Engineer: The target is a bacterial PilZ domain-containing protein: MATLELINLHCHRKRDLTGKDEPRIKVDGVVVWNGVMNKGDDLSLRPTSVEFEGDCQVILDEMHNQNPKQIGAAVTIRESGNPASLHFKTSGAWYEMTFEVAVSPPATTSARRSI

The starting nanobody, numbered sequentially rather than by an antibody scheme, is: QVQLQESGGGLVMTGGSLRLSCAVSGRTSIVKSAAWFRQAPGKEREFVSGMRLSDGNTYSADSVKDRFTISRDKTKNTVYLQMNSLKPEDTAVYYCAAAVVAPSVGWGYEDLYAYWGQGTQVTVSS

A model of the two together, with the target as the first chain:
């Protein structure tokens, strides 16, 4: 069991030239964060965390006219041996995400939360 | 691993009211927002109303904002849609959806919502 903690997203280059980008981060196909960014922005992703076993796939999309457009390739995060940051890059767009991975015993939840 | 089950649909006369329920079960602690969508025959599914669960703040489509109210009962893990002053154009299958993100933009983007119910039919007759 491991926890992926998302820390910061930096926009080196926007995909959408005429307005702000609407990036979204997906982990194993599930959107876990979204925002609005311009070139040069840094946004804190905290508190965003995802539990996983073994590995997980991280994708960055940018929304264009309600359609997601994947920026670069999916990146695999493992329990160890990861790079210091992930790069989501094409010829037209470039985002950099920092993160941490913590490996811990299975968590014991002392109280349930409701919706 | 979240399951959603809608109920409360049915046939109602123009001007009437219905309350839809969406029971949320499974790993409910990961759910950060909930929303209602609807799909009329021959049309694309559209956003109706949504709620950020951390603070209860809501957002509704302009077409329904004065007539429909999203709400919740934390003790029952249930989200509701109160629909008043119903019109024939409100006829649709209504879906409950849940996301693990509290959207900052794009409440109507269906792929933000990882979990969906099977839908409940609402039919408004004249």
């Amino acid at each position: 069991m491991a926890t992926l903690e998302l820390i910061n997203l930096h926009c080196h280059r926007k995909r959408d030239l005429t307005g702000k980008d609407e990036p979204r981060i997906k982990v194993d196909g599930v959107v876990v964060w979204n925002g609005v960014m311009n070139k040069g922005d840094d946004l804190s992703l905290r508190p965003t965390s995802v539990e996983f076993e073994g590995d997980c796939q991280v994708i960055l999309d940018e929304m264009h006219n309600q359609n997601p457009k994947q920026i670069g390739a999916a990146v695999t995060i493992r329990e160890s041996g990861n790079p210091a940051s992930l790069h989501f890059k094409t010829s037209g767009a470039w985002y950099e995400m920092t993160f941490e991975v913590a490996v811990s015993p299975p968590a014991t939840t002392s109280a349930r939360r409701s919706i | 691993q979240v399951q959603l089950q809608e109920s409360g649909g049915g046939l109602v006369m123009t001007g009437g009211s219905l309350r839809l329920s969406c029971a949320v079960s499974g790993r409910t602690s990961i759910v950060k927002s909930a929303a209602w969508f609807r799909q009329a025959p021959g049309k694309e599914r559209e956003f109706v109303s949504g709620m950020r669960l951390s603070d209860g703040n809501t957002y509704s489509a302009d077409s329904v904002k004065d007539r429909f109210t999203i709400s919740r009962d934390k003790t029952k893990n249930t989200v509701y849609l109160q629909m008043n002053s119903l019109k024939p154009e409100d006829t649709a299958v209504y879906y409950c959806a849940a996301a693990v993100v509290a959207p900052s933009v794009g409440w109507g983007y269906e792929d933000l919502y990882a979990y969906w119910g099977q839908g409940t039919q609402v039919t408004v007759s004249s």

Analyst: All structures and outcomes here are computed predictions, with no experimental check.

Engineer: Up, down or flat: where does predicted binding go with binder Leu53 to Ile plus Tyr109 to Phe?

Analyst: Down. In the starting design, Leu53 in CDR2 rests against target Ile115, while Tyr109 in CDR3 hydrogen-bonds to target Glu22 and lies against Met63 and Gln66. The mutant cannot be placed reliably on the target. Phe lacks the hydroxyl for that bond and Ile branches differently from Leu, so either mutation could be responsible.

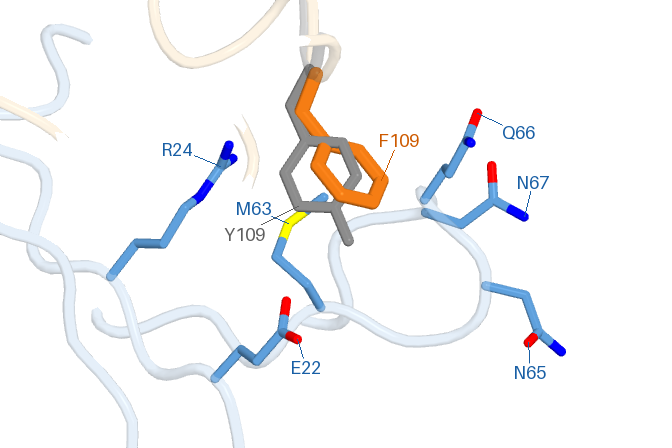
Binder Tyr109 to Phe is overlaid on the earlier pose, with the old side chain gray, the new one orange, and target residues including Glu22, Met63 and Gln66 blue. Here and below, any dashes link polar atoms that lie close in one sampled model; the text goes by what most predictions agree on, which may be fewer bonds.

Engineer: Is binder Asp111 to Glu predicted to strengthen or weaken binding?

Analyst: It is predicted to weaken it greatly. Asp111 in CDR3 forms a salt bridge with target Arg24, and with Glu the binding arrangement becomes uncertain. The charge is unchanged, which suggests that the extra methylene puts the carboxylate in an unsuitable place.

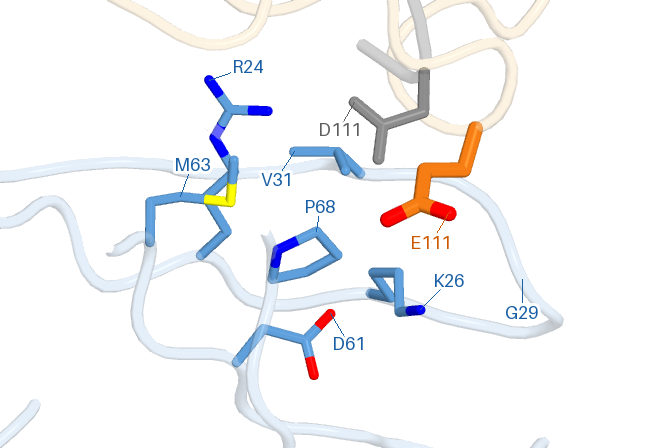
Binder Asp111 to Glu is shown with target Arg24, Lys26 and Asp61.

Engineer: True or false: binder Tyr109 to Arg would boost predicted affinity.

Analyst: False; predicted affinity drops sharply. Arg removes the aromatic ring that lies against target Met63 and Gln66, and no dependable complex emerges. A positive charge near target Glu22 apparently cannot stand in for that ring.

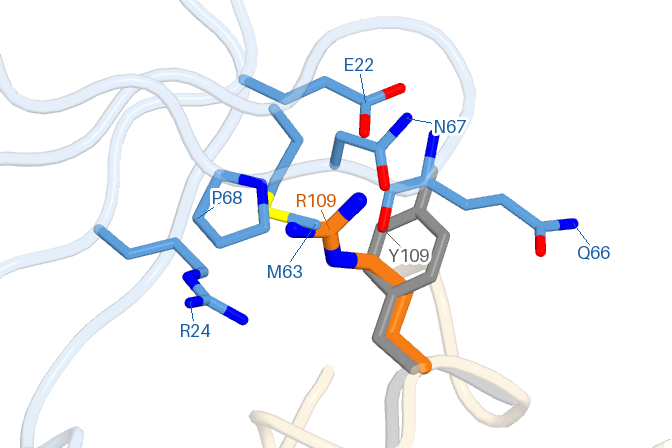
Binder Tyr109 to Arg is overlaid on the earlier pose beside target Glu22, Arg24, Met63 and Gln66.

Engineer: Describe the change in predicted affinity from binder Thr28 to Leu.

Analyst: Predicted affinity rises, and this mutant becomes the running best. Thr28 in CDR1 hydrogen-bonds to the backbone of target Arg113. Leu instead lies along Arg113, Ser114 and Ile115 at the end of the target chain. The broader contact seems to outweigh losing both that bond and the packing of binder Asn77 against target Ile115.

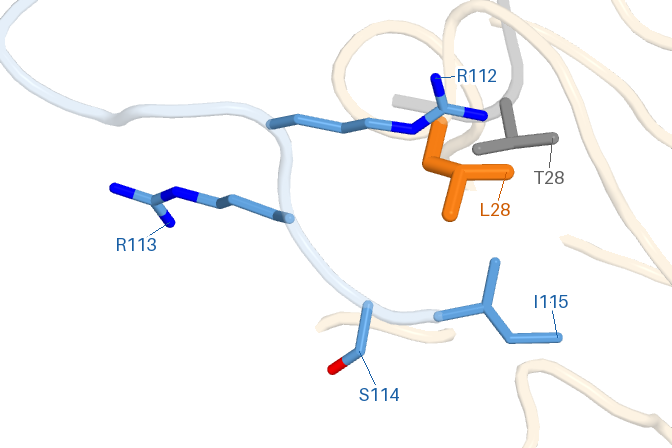
Binder Thr28 to Leu is shown with target Arg113, Ser114 and Ile115.

Engineer: With binder Leu28 to Val and Ser104 to Asp, does the mutant retain less affinity than the running best?

Analyst: Yes, it is predicted to retain far less. Val28 loses Leu's hold on the target's tail. In CDR3, Ser104 hydrogen-bonds with target Asn34, whereas Asp104 makes no consistent contact. Binder Val105 also leaves target Glu22. Two separate patches suffer together, so the blame cannot be divided.

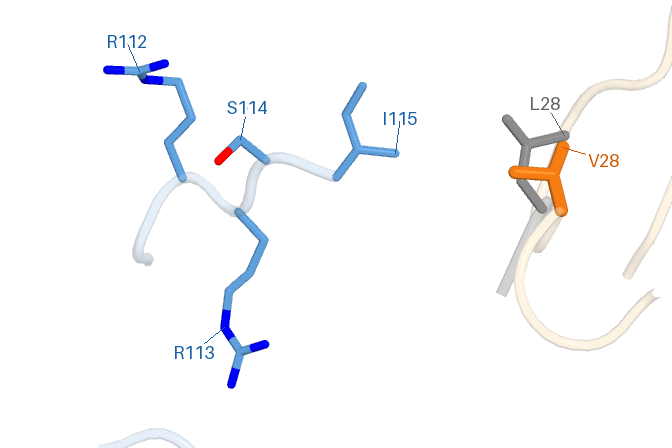
Binder Leu28 to Val is shown with target Arg113, Ser114 and Ile115.

Engineer: Is a nanobody with Leu28 to Thr and Leu112 to Arg predicted to be the better binder?

Analyst: No, it is predicted to be much worse, and its placement is uncertain. Thr gives up Leu28's packing, while Arg replaces a CDR3 leucine that touches target Val31. The starting design forms an interface with Thr28 and differs from this mutant only at 112, so Arg probably does harm of its own, perhaps by repelling target Arg24.

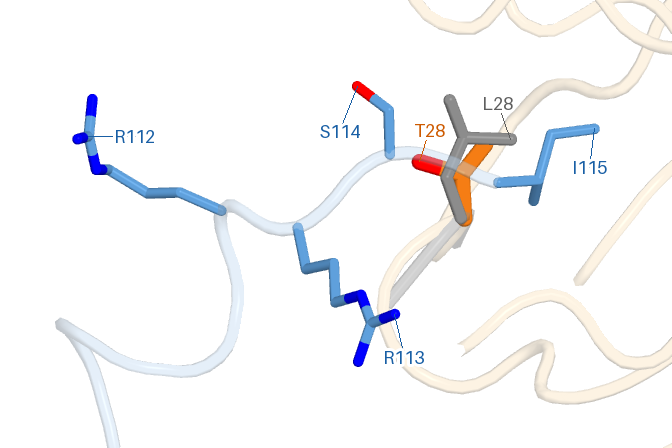
Binder Leu28 to Thr is shown with target Arg112 through Ile115.

Engineer: Do binder Pro103 to Ile and Ser104 to Gln send predicted binding up or down, or leave it flat?

Analyst: Up, and both CDR3 mutations join Leu28 in the running best. Ile103, like Pro, only grazes target Asn34. Gln104 keeps a backbone hydrogen bond to Asn34 and trades Ser's other bond for packing against target Asn34 and Gly35. Binder Leu112 also gains contact with target Arg24. Gln's longer reach may help, though this pair alone cannot assign the credit.

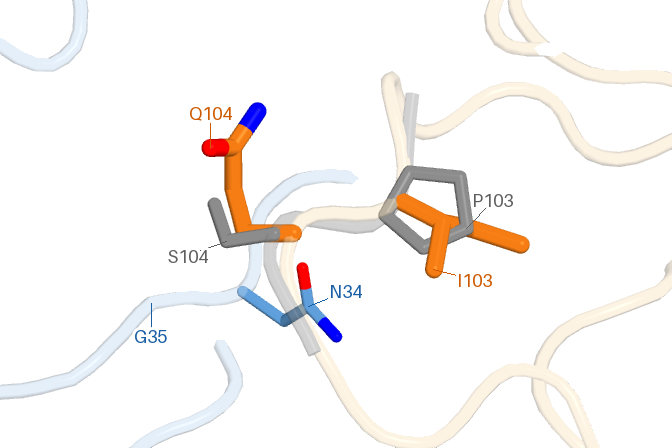
Binder Pro103 to Ile and Ser104 to Gln are shown with target Asn34 and Gly35.

Engineer: Should we expect binder Val101 to Ala to strengthen or weaken binding?

Analyst: It is predicted to strengthen it, so Ala101 is carried forward. Both residues at this CDR3 position sit against the target strand at Val31, Val32 and Trp33. With Ala, binder Val100 also reaches target Val30. The smaller side chain may let the loop settle more snugly along the strand.

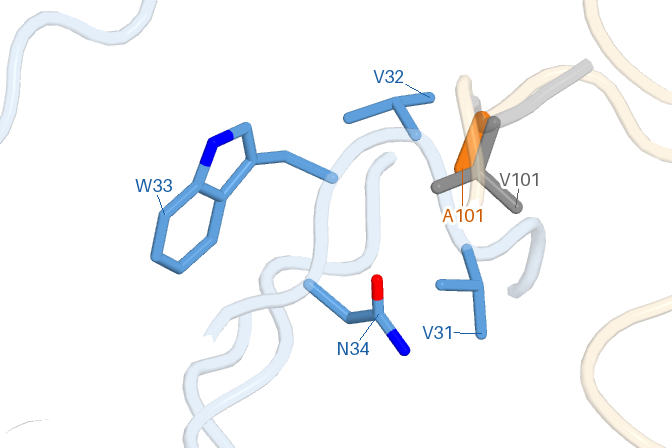
Binder Val101 to Ala is shown with target Val31, Val32 and Trp33.

Engineer: True or false: binder Ile103 to Tyr would raise modelled affinity.

Analyst: False; modelled affinity falls steeply. Ile103 only brushes target Asn34, yet with Tyr the nanobody has no trustworthy placement. So slight a contact does not explain the loss, although a bulky ring might disturb the shape of CDR3.

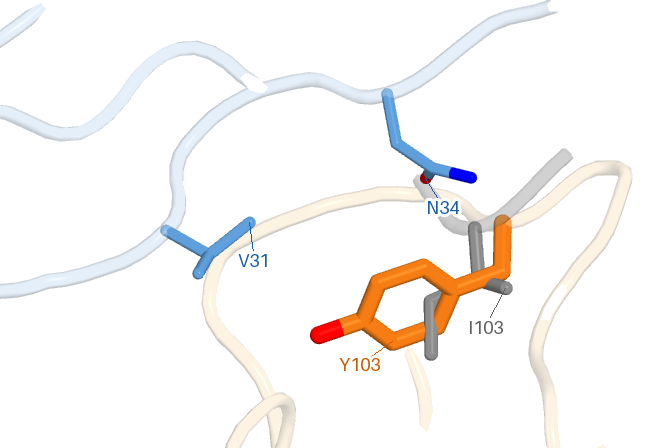
Binder Ile103 to Tyr is shown with target Val31 and Asn34.

Engineer: What happens to predicted affinity with binder Gln104 to Ser?

Analyst: Predicted affinity falls. Gln's backbone bond to target Asn34 and its packing against Asn34 and Gly35 dwindle to a glancing touch. Binder Val105 gains target Gly35 but loses Glu22. This reversal isolates position 104 and suggests that Gln helps seat the loop in the running best.

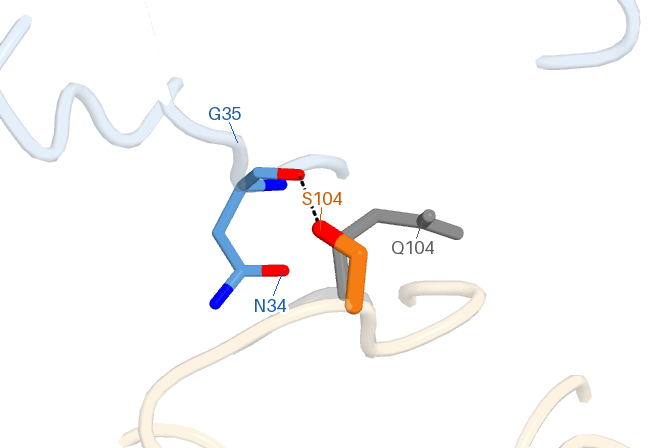
Binder Gln104 to Ser is shown with target Asn34 and Gly35.

Engineer: Do binder Ala101 to Phe and Val105 to Gly leave less affinity than the running best has?

Analyst: Yes, the prediction is for less. Phe101 keeps the contacts with target Val31 through Trp33 and adds Asn34. Gly105 preserves its backbone bond to Asn34 but has no side chain to cover target Glu22 and Val36. Contacts also shift elsewhere, with binder Val100 losing target Val30 and binder Leu112 losing target Val31. Crowding at 101, lost packing at 105, or both could account for the result.

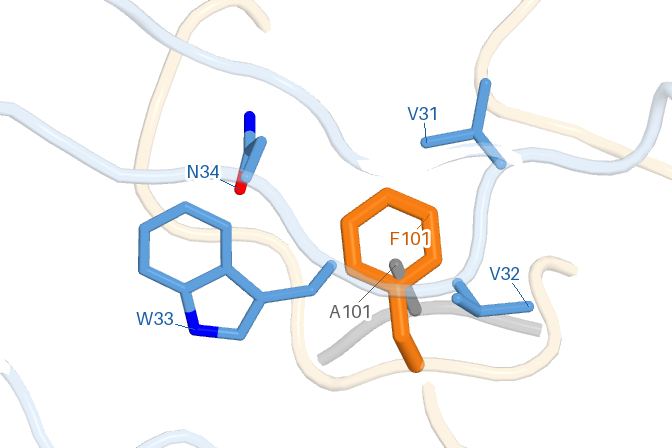
Binder Ala101 to Phe is shown with target Val31 through Asn34.

Engineer: Is the nanobody predicted to bind better with its Leu112 to Asn mutation?

Analyst: No, it is predicted to be comparable, and Leu stays. Leu112 leans against target Arg24 and Val31, whereas Asn hydrogen-bonds to Arg24. The polar bond appears to compensate for the lost packing.

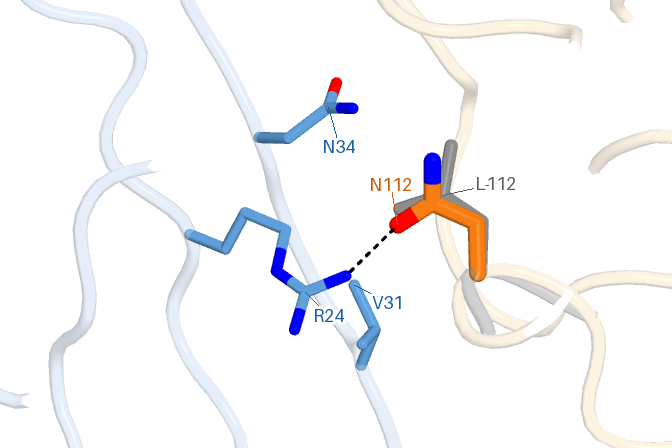
Binder Leu112 to Asn is shown with target Arg24, Val31 and Asn34.

Engineer: Up, down or flat: how does binder Asp111 to Tyr affect computed binding?

Analyst: Far down. Tyr cannot form the salt bridge with target Arg24, and the complex is no longer well defined. Taken with the Glu mutant, this suggests that the site needs both a negative charge and a short side chain.

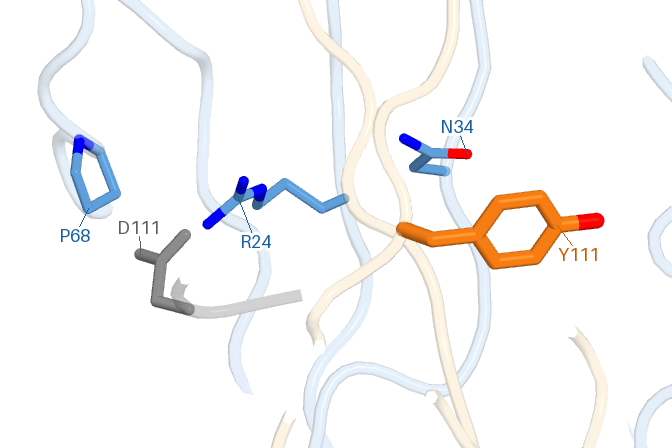
Binder Asp111 to Tyr is overlaid on the earlier pose beside target Arg24, Asn34 and Pro68.

Engineer: Is binder Ala101 to Pro predicted to strengthen or weaken binding?

Analyst: It is predicted to weaken it. Pro touches target Val31, Val32 and Trp33 just as Ala does, so the contacts offer no explanation. Proline restricts the backbone and removes its amide hydrogen, which may make it harder for CDR3 to lie comfortably along the strand.

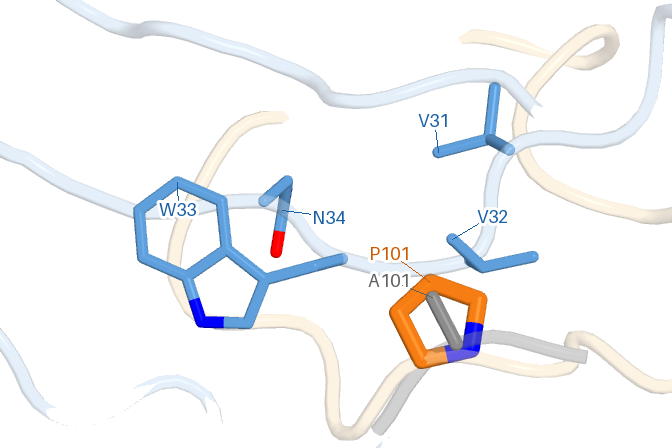
Binder Ala101 to Pro is shown with target Val31, Val32 and Trp33.

Engineer: True or false: on the current running best, binder Tyr109 to Arg would boost predicted affinity.

Analyst: False; predicted affinity again goes far down. Here Tyr109 lies against target Met63 and Gln66. Arg keeps Met63 and forms a salt bridge with target Glu22, but loses Gln66, while binder Leu28 loses target Arg113. A new salt bridge need not be a net gain, since charged groups must shed water to pair, and the rigid ring probably fits this surface better.

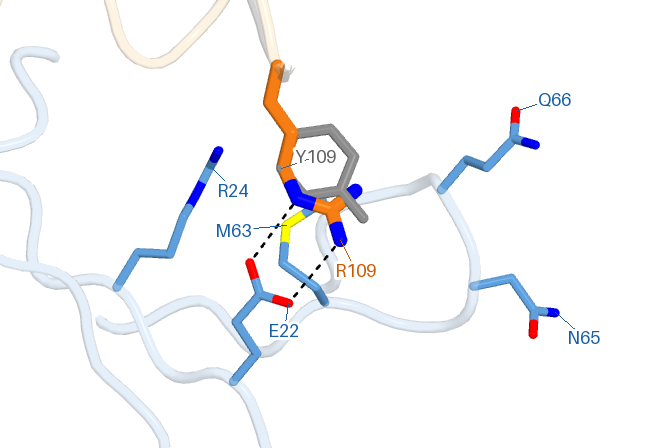
Binder Tyr109 to Arg is shown with target Glu22, Arg24, Met63 and Gln66.

Engineer: Describe the change in predicted affinity from binder Ile103 to Asn.

Analyst: Predicted affinity falls a long way. Both side chains only skim target Asn34, but with Asn the neighbouring binder Gln104 stops packing against that residue. Since Tyr also fares badly here, position 103 may act indirectly, with a moderately sized nonpolar side chain helping the loop hold its shape.

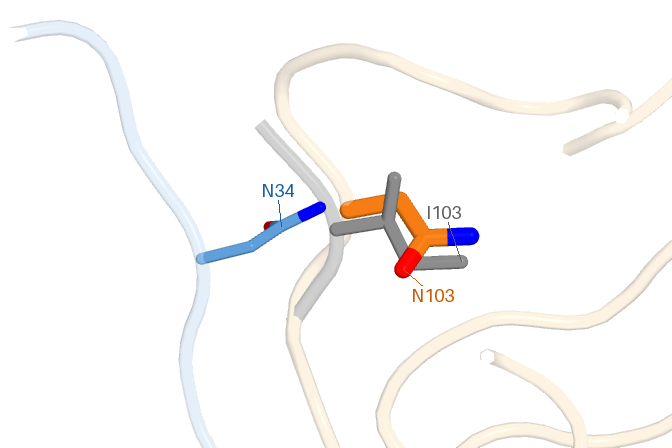
Binder Ile103 to Asn is shown with target Asn34.

Engineer: Does the mutant with binder Leu112 to Met retain less affinity than the running best?

Analyst: No, it is expected to retain about the same, so Leu remains. Met preserves the contacts with target Arg24 and Val31 and extends to Asn34, with no evident benefit. The position seems to accept different uncharged side chains of roughly this size.

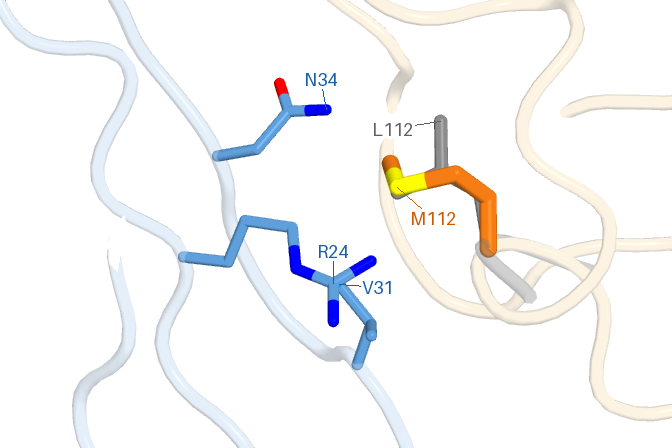
Binder Leu112 to Met is shown with target Arg24, Val31 and Asn34.

Engineer: Is a nanobody with Ser29 to Asn predicted to be the better binder?

Analyst: No, it is predicted to be comparable, and Ser is kept. Ser29 in CDR1 makes a backbone hydrogen bond to target Arg112, whereas Asn has only a faint contact with target Ala111. That bond appears to matter little on its own.

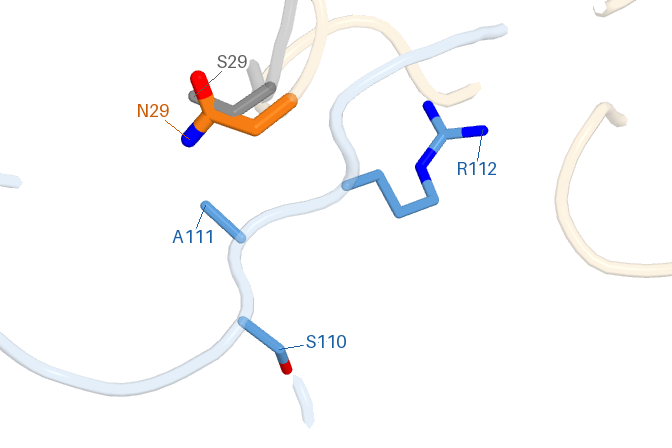
Binder Ser29 to Asn is shown with target Ser110, Ala111 and Arg112.

Engineer: Which design comes out best overall?

Analyst: It is the nanobody carrying Thr28 to Leu, Val101 to Ala, Pro103 to Ile and Ser104 to Gln. It is predicted to bind far better than the starting design, and its interface is modelled with confidence.

Its sequence is: QVQLQESGGGLVMTGGSLRLSCAVSGRLSIVKSAAWFRQAPGKEREFVSGMRLSDGNTYSADSVKDRFTISRDKTKNTVYLQMNSLKPEDTAVYYCAAAVAAIQVGWGYEDLYAYWGQGTQVTVSS

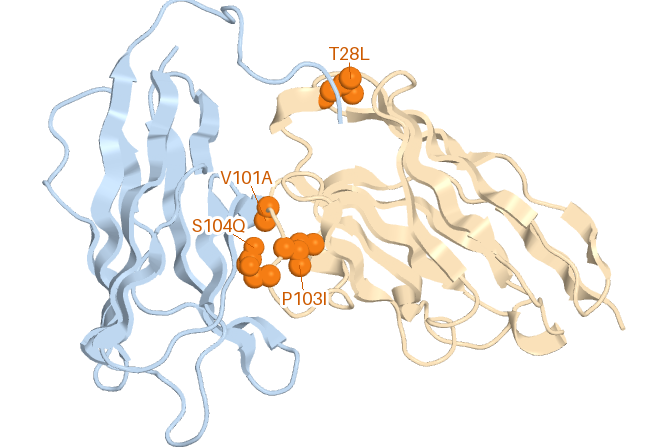
The whole final complex is shown with the target pale blue, the binder pale orange, and the side chains that differ from the start as orange spheres.

Engineer: What does this target want from a binder?

Analyst: The predictions favor a binder that holds two patches. One is the target's tail, from Arg112 to Ile115. Leu at binder position 28 suits it, apparently because it is long and nonpolar enough to lie along the chain, while binder Val24, Leu53, Lys74 and Asn77 gather around target Ile115.

The other is the target stretch from Val30 to Val36 and the surface beside it, covered by CDR3. There the predictions favor a small Ala at binder position 101, a nonpolar Ile at 103, and Gln at 104 to reach target Asn34 and Gly35, with binder Val100 and Val105 packing on either side. They also favor keeping binder Tyr109 against target Met63 and Gln66, and the short, acidic binder Asp111 paired with target Arg24. Binder position 112 is more forgiving, accepting Leu, Met or Asn, and position 29 takes Ser or Asn.

The binder residues to avoid on these predictions are Glu or Tyr at 111, Arg at 109, Tyr or Asn at 103, Pro at 101, a return to Ser at 104, and probably Arg at 112. Val28, Ile53, Phe101, Asp104, Gly105 and Phe109 appear only in double mutants that fare worse, so their individual effects remain uncertain.